Reviewing a minibinder for an HTH cro/C1-type domain-containing protein

The target is an HTH cro/C1-type domain-containing protein from Paenibacillaceae.

Target sequence: MKRVDLAKIKLLRKNKNISLDEMARKVGYESPNGYYYLEIGRGRFPAETLAKVADVLETPIEELFFEDEVTEMAICVLAGKNTPMRQVNKQIER

Starting binder sequence: SIDKRVLFRILKEVFGISEEDAKIIMKKYDADAKHAIAKGEPVDEDMMVLMILARGDMYYEKNGLELPSEINEEYLLKKFREKLEEELAAQ

Structure prediction before any mutation:
């Protein structure tokens, strides 16, 4: 299952010298906090917001995702068996 | 309020922000809390530390600093509770 790559979004934003305030305004947030919470994983990006993020970052939206094999439940089985439960931002593994 | 005194101390003692800048940030925090209340969001300890984390991280980024990875919600909640106990004991 594909998940939004928050670390990549942060890296691309910082590499373009785009502040949290600027990004928030460009994607339609009046307060920078609303965007900040999305970037740290305290919510899910609305589809329209992520599309605006991709436009601002000049990056195809499909490149802002990564494949999360662990969320398949699945089976963390290289060696076959014990699954990290589906992780939400990897926090569940602890 | 005691909660705001604790958050102010977090800005100075955990984020290492000057008293002058921490006062400015607390004004922004006040606006954030008002905005959350207007949206019907409870401003509990978790929300308070999340809002202060947001402002502290923005301060670091604006000043070209990288926020240490150990300064996260869980850490700040621990620090909030520790400092709250200190303030209550001093009453």
């Amino acid at each position: 299952m594909k998940r939004v790559d928050l670390a990549k979004i942060k890296l691309l934003r910082k590499n373009k010298n785009i502040s949290l305030d600027e990004m928030a305004r460009k994607v339609g947030y009046e307060s920078p906090n609303g965007y900040y919470y999305l970037e740290i994983g305290r919510g899910r990006f609305p589809a329209e917001t992520l599309a605006k993020v991709a436009d601002v970052l000049e990056t195809p939206i499909e490149e802002l995702f990564f494949e999360d094999e662990v969320t398949e439940m699945a089976i963390c089985v290289l060696a076959g068996k014990n699954t990290p439960m589906r992780q939400v931002n990897k926090q569940i593994e602890r | 309020s005691i909660d705001k005194r604790v958050l102010f101390r977090i800005l100075k003692e955990v984020f290492g922000i000057s008293e002058e800048d921490a006062k400015i940030i607390m004004k922004k925090y006040d606006a954030d809390a008002k905005h959350a209340i207007a949206k019907g969001e409870p401003v509990d300890e978790d929300m308070m530390v999340l809002m202060i984390l947001a402002r502290g991280d923005m301060y670091y980024e604006k000043n070209g600093l990288e926020l240490p990875s150990e300064i996260n919600e869980e850490y700040l909640l621990k620090k909030f509770r520790e400092k709250l106990e200190e303030e209550l004991a001093a009453q």

All structures and binding outcomes here are computed predictions, and none has been checked by experiment.

The first trial changes the binder by L53E, and predicted affinity is lower than for the starting design. L53 sits in helix 3 and only grazes the target's Y36. With glutamate there, the binder can no longer be placed reliably on the target. A charge beside the aromatic ring may be costly even where the original contact is light. The starting design remains the parent sequence, meaning the best design so far and the basis for the next trial.

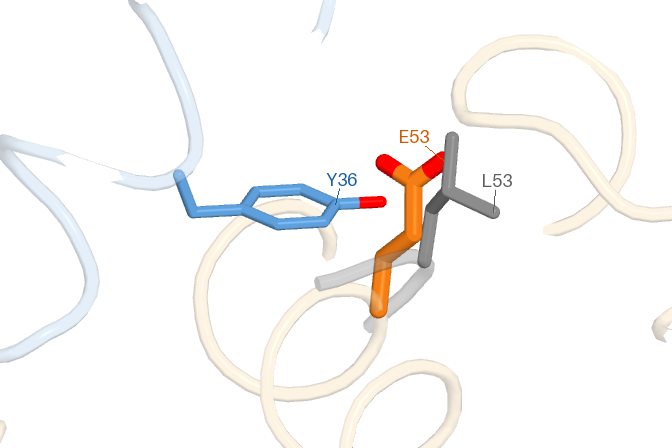
L53E beside target Y36, with the old side chain in gray, the new one in orange and the target residue in blue. These views use one predicted model apiece and draw its polar contacts as dashes; the text follows the consensus of the predictions, so the two can differ.

Trial 2 makes L53Y at the same position and comes out far behind in the prediction. The leucine's light contact with target Y36 gives way to a complex with no dependable arrangement. Tyrosine is uncharged, so charge alone cannot account for both results at position 53. The site may also be sensitive to shape or to polar groups.

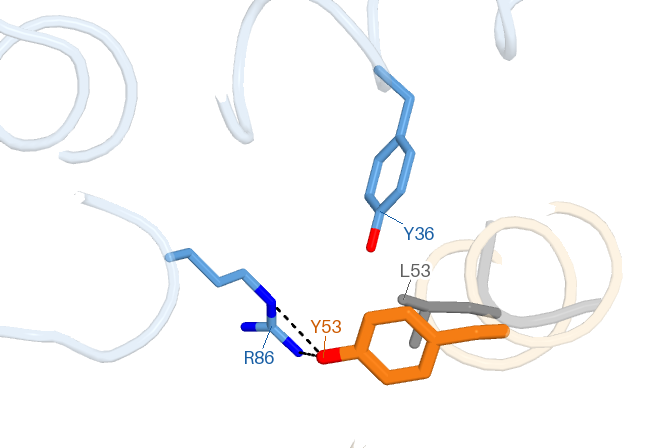
L53Y shown with target Y36 and R86.

With M58Y in trial 3, predicted binding is greatly reduced. The binder's M58, also in helix 3, rests against target L20 and P32, whereas the variant has no clear docking position. A flexible methionine can mold itself to such a small nonpolar patch, which a rigid ring with a hydroxyl probably cannot.

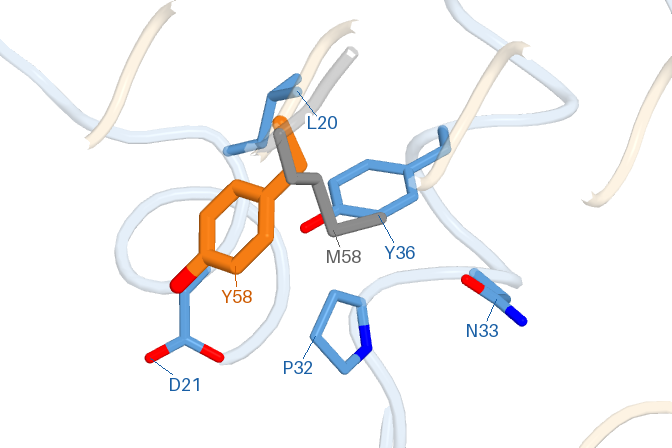
M58Y among target L20, D21, P32, N33 and Y36.

Trial 4 combines L50D/E61K/E66Y, and predicted affinity is much lower. In helix 3 of the parent sequence, L50 lies against target Y37, while E61 forms a salt bridge with target R13 and touches L20. The binder's loop residue E66 has no steady partner. The variant's placement is uncertain. Putting a carboxylate against an aromatic surface and a lysine near an arginine are both plausible causes, but the trial does not separate them.

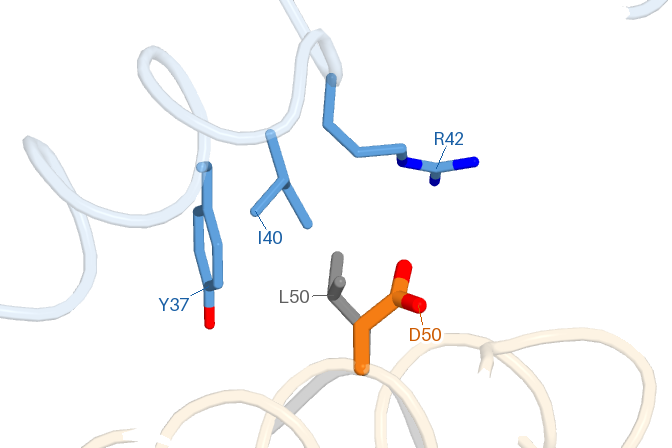
L50D with target Y37, I40 and R42, the variant overlaid on the parent's pose.

R55E/D57Y/E61Y, in trial 5, falls far behind in the prediction. All three positions are in the binder's helix 3. Before the changes, R55 brushes target P32 and N33, D57 lies against target Y36 and hydrogen-bonds to it, and E61 pairs with target R13. No trustworthy complex emerges afterward. Trading two acidic groups with specific partners for bulky rings likely hurts, though the charge reversal at 55 could too.

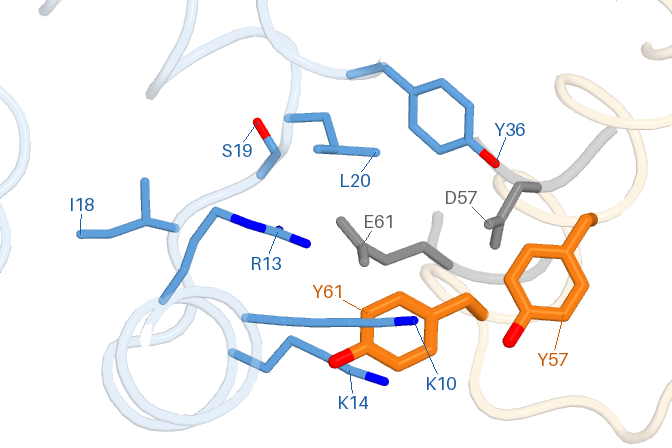
E61Y and D57Y with target R13, K14, L20 and Y36, the variant overlaid on the parent's pose.

Trial 6 introduces M58E/E73K and sharply reduces predicted binding. The parent's M58 covers target L20 and P32, and its E73, in helix 4, lies along target R42 and forms a salt bridge with it. The variant does not settle into a defined binding mode. Both changes look chemically unsuitable, since one brings a charge to a nonpolar patch and the other brings a positive group toward arginine.

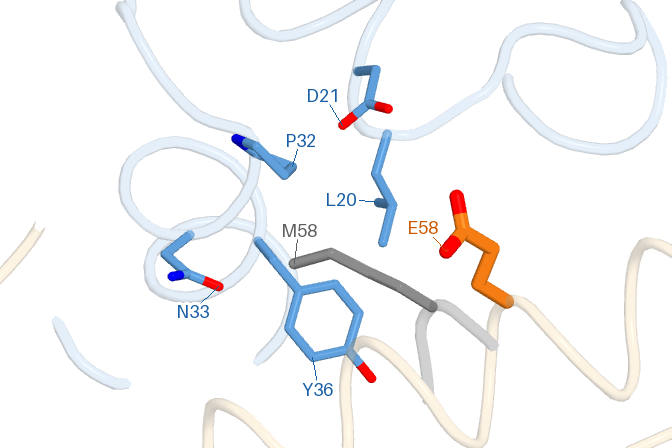
M58E with target L20, D21, P32, N33 and Y36.

For R55L/E66D in trial 7, predicted affinity is much lower. The binder's R55 only skims target P32 and N33, and its E66 makes no persistent contact, yet the variant cannot be positioned with any certainty. The parent's contacts do not explain so large a loss.

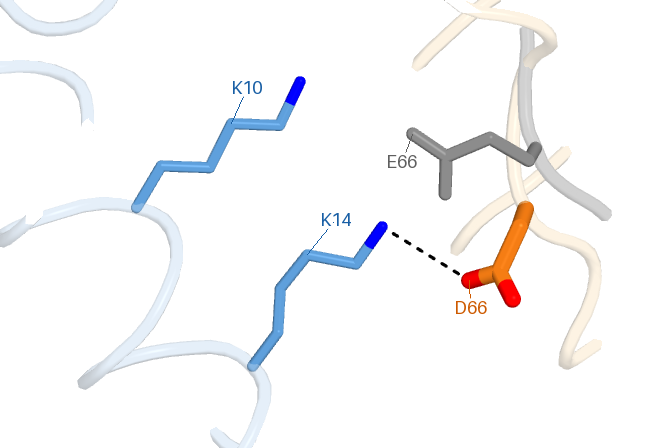
E66D near target K10 and K14.

Trial 8 makes D46E/L50F, which comes out ahead in the prediction. Both changes are in helix 3. Where L50 reaches only target Y37, F50 spreads across target N33, Y36 and Y37. Position 46 has no steady contact with either side chain, and elsewhere the binder's R55 gains a salt bridge with target D21. A broad aromatic face suits a tyrosine-rich surface, so F50 is the likelier source of the gain, although neither change is tested alone. Both are carried into the new parent sequence.

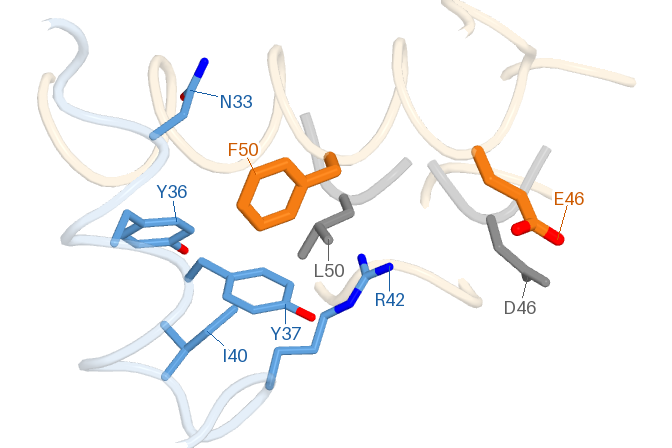
L50F and D46E with target N33, Y36, Y37, I40 and R42.

Trial 9 applies F50Y/R55I/D57V to that sequence, and predicted binding is greatly reduced. The changes add a hydroxyl to the ring that meets target N33, Y36 and Y37, remove the charge that pairs with target D21, and remove the carboxylate that hydrogen-bonds to target Y36. The resulting complex is too uncertain for new contacts to be read. Losing the polar pairings could be enough, so this says little about tyrosine at 50 by itself.

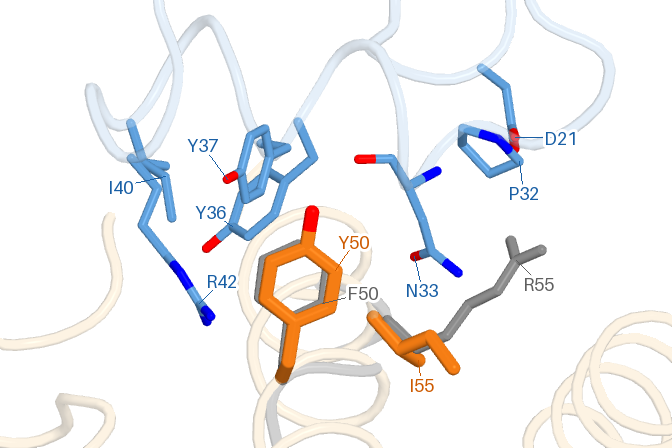
F50Y and R55I with target D21, P32, N33, Y36 and Y37, the variant overlaid on the parent's pose.

F50I/L53M/A54V leaves trial 10 far behind in the prediction. In the parent sequence, F50, L53 and A54 all gather around target Y36, but the variant finds no reliable fit. Every replacement is nonpolar, which suggests that hydrophobicity alone is insufficient here. The loss of the flat ring or a poorer fit among the three side chains may be responsible.

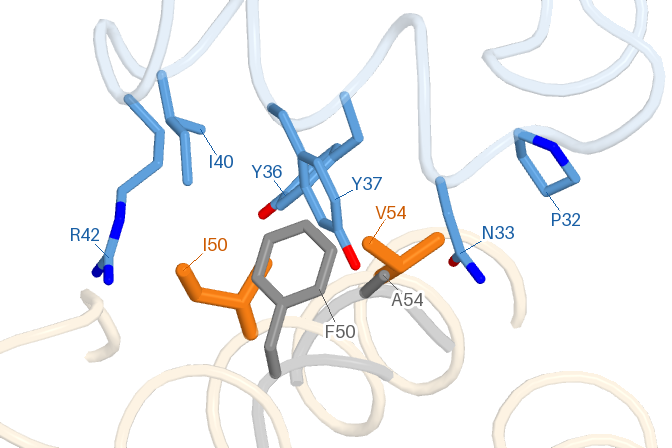
F50I and A54V with target P32, N33, Y36 and Y37.

Trial 11 tests M51I/R55Y, and predicted affinity is much lower. Position 51 in helix 3 makes only glancing contact with target N33, before and after. Y55 leans on target P32 in place of the arginine's salt bridge with target D21. The binder's D32 gains a hydrogen bond to target N33, while F50 loses touch with that residue. Replacing the arginine may unsettle the fit around N33, though the two changes are not separated.

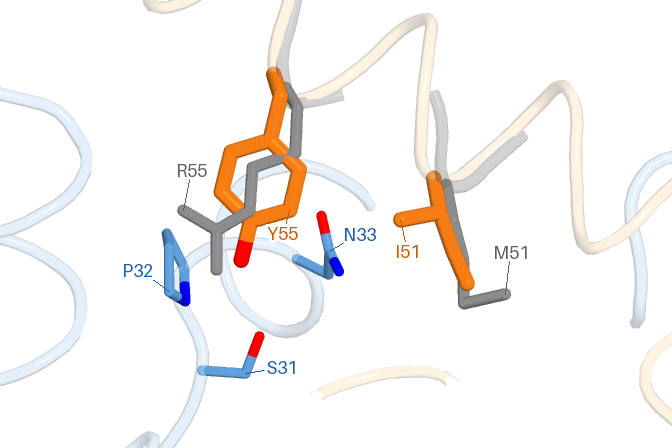
R55Y and M51I with target S31, P32 and N33, the parent binder overlaid on the new pose.

In trial 12, L53F/D57S/E73Y greatly reduces predicted binding. The parent's L53 and D57 both meet target Y36, and its E73 pairs with target R42. Where the variant would sit is unclear. Phenylalanine may crowd position 53, in keeping with the earlier tyrosine there, and serine may be too short to preserve the hydrogen bond at 57. The share due to E73Y is unknown.

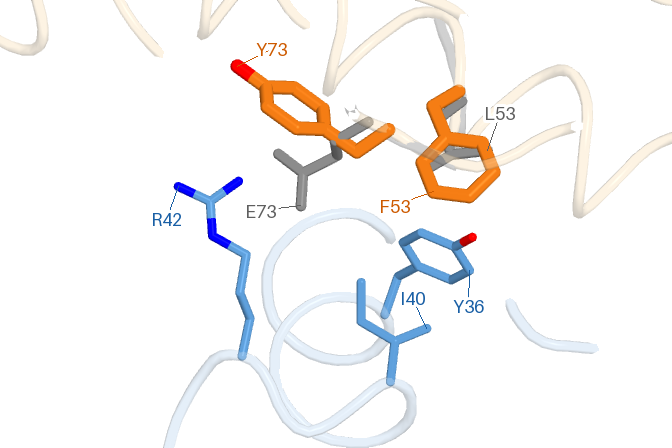
E73Y and L53F with target Y36, I40 and R42, the variant overlaid on the parent's pose.

Trial 13, D32T/D57F, comes out far behind in the prediction. The binder's D32, in helix 2, lightly contacts target S31 and N33, while D57 hydrogen-bonds to target Y36. The variant yields no convincing complex. Phenylalanine cannot supply that bond and needs much more room, which makes it the more obvious suspect, although D32T may contribute.

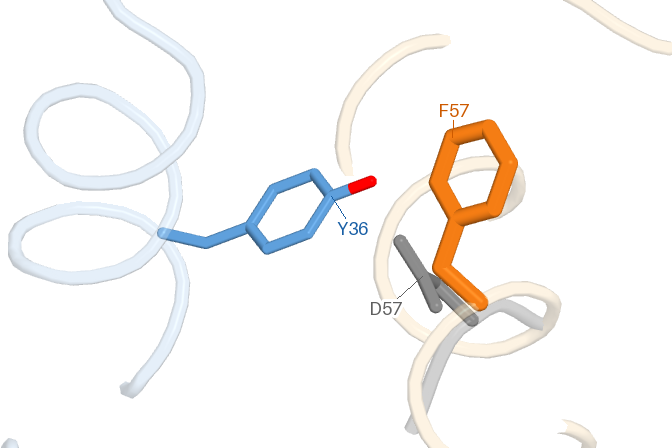
D57F beside target Y36, the variant overlaid on the parent's pose.

With M51I/A54T/S69E in trial 14, predicted binding is improved. A54 in helix 3 touches only target Y36, whereas T54 fits against target P32, N33 and Y36 and hydrogen-bonds to N33. I51 remains at the fringe of target N33, and loop position 69 has no steady contact before or after. The binder's R55 exchanges its salt bridge with target D21 for contact with P32, so that bridge appears dispensable.

Threonine offers a methyl group for packing and a hydroxyl for the asparagine, which the similarly shaped valine of trial 10 lacks. This is a reasonable explanation, but both arrive with other changes. The presence of M51I here also points toward R55Y as the problem in trial 11. All three changes join the parent sequence.

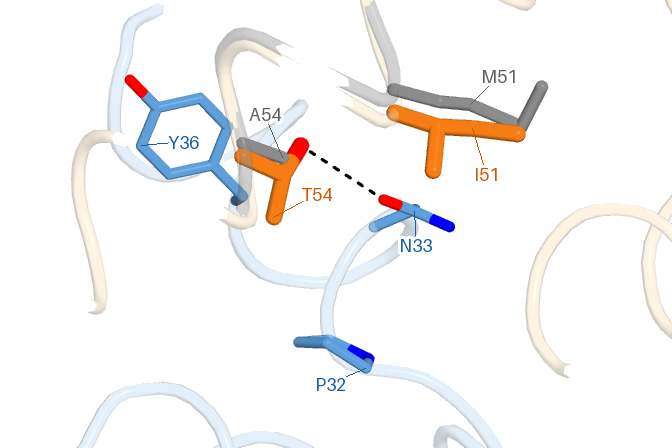
A54T and M51I with target P32, N33 and Y36.

Trial 15 makes L53M/D57N, and predicted affinity is lower. Both new side chains still lie against target Y36, but N57 lacks the hydrogen bond made by D57. The binder's D32 gains a hydrogen bond to target N33, while its E61 comes close to the like-charged target E39. Aspartate is generally a stronger acceptor than asparagine, so the lost bond and the new repulsion could explain the decline. An effect of L53M cannot be excluded.

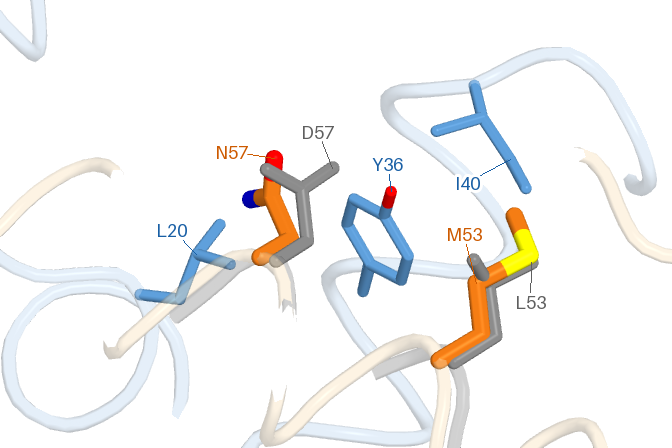
D57N and L53M with target L20, Y36 and I40.

T54D/E61R/E73D puts trial 16 behind in the prediction. The binder adopts a different pose. D54 leaves the threonine's site at target P32, N33 and Y36 to pair with target R13 and contact L20, hydrogen-bonding to its backbone. R61 gives up the salt bridge with target R13 and hydrogen-bonds to target N17 and the K14 backbone. D73 pairs with target K10 and K14 instead of R42. These new polar contacts apparently do not make up for leaving the original arrangement.

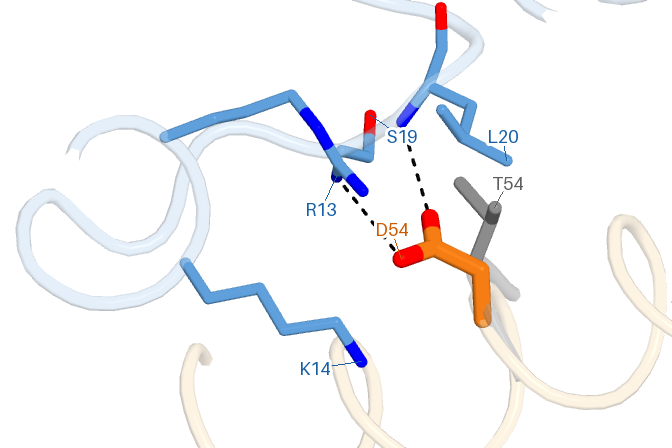
T54D with target R13, K14, S19 and L20, the parent binder overlaid on the new pose.

Trial 17 brings D32Y/H35K/R55M, and predicted binding is heavily reduced. In the parent's helix 2, D32 skirts target S31, P32 and N33, and H35 rests against target E30 with a hydrogen bond. R55 in helix 3 contacts target P32. The variant's position is unresolved. Lysine might seem a good partner for E30, but any benefit is presumably outweighed by bulk at 32 or by the loss of histidine or arginine.

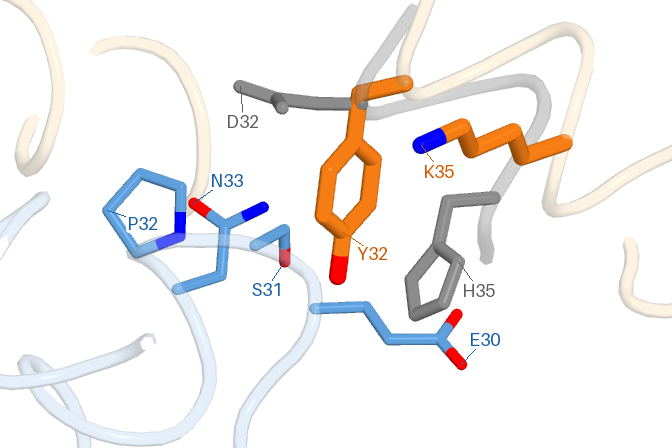
D32Y and H35K with target E30, S31, P32 and N33, the variant overlaid on the parent's pose.

Trial 18 makes the single change E73M, and predicted affinity is higher. M73 in helix 4 stays against target R42 but cannot form the glutamate's salt bridge. The binder's E46 now supplies that bridge, F50 extends its contact to target R42, and D32 gains a hydrogen bond to target N33. The gain belongs to this change, probably because methionine suits the nonpolar stretch of the arginine while another acid satisfies its charge. E73M is kept.

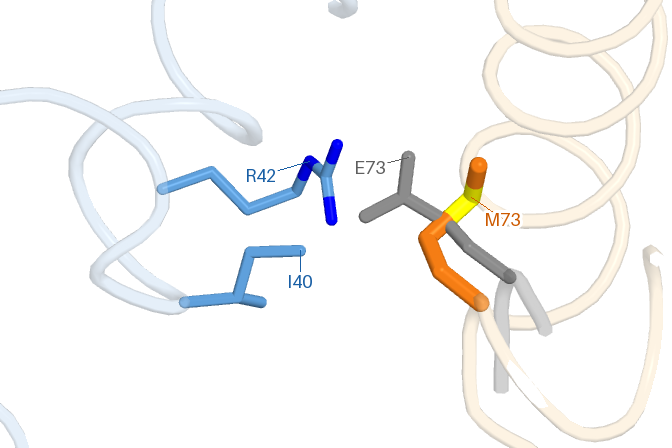
E73M with target I40 and R42.

The best design overall carries D46E/L50F/M51I/A54T/S69E/E73M. It comes out far ahead of the starting design in the prediction, and its interface is modelled with confidence.

Final binder sequence: SIDKRVLFRILKEVFGISEEDAKIIMKKYDADAKHAIAKGEPVDEEMMVFIILTRGDMYYEKNGLELPEEINMEYLLKKFREKLEEELAAQ

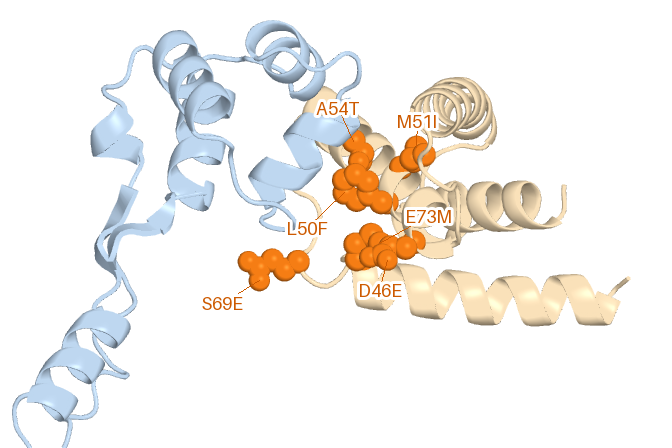
The whole final complex, with the target in pale blue, the binder in pale orange and the side chains that differ from the start as orange spheres.

The predictions favor a binder whose helix 3 fits closely around target Y36. That means phenylalanine at 50 to span target N33, Y36, Y37 and R42, leucine at 53, a small hydrogen-bonding residue such as threonine at 54 for target N33, and aspartate at 57 to bond with Y36. A flexible nonpolar methionine at 58 covers target L20 and P32. Arginine at 55 is worth retaining, since every variant without it falls far behind, although always alongside other changes.

Around this core, the predictions favor methionine at 73 together with glutamate at 46 for target R42. In the final model, the binder's E61 pairs with target R13 and its E66 with target K10 and K14, while D32 and H35 in helix 2 hydrogen-bond to target N33 and E30, respectively. The clearest things to avoid are glutamate or tyrosine at 53 and tyrosine at 58, each tested alone. Combined changes argue more tentatively against acids at 50, 54 or 58, positive charge at 61 or 73, and replacing D57.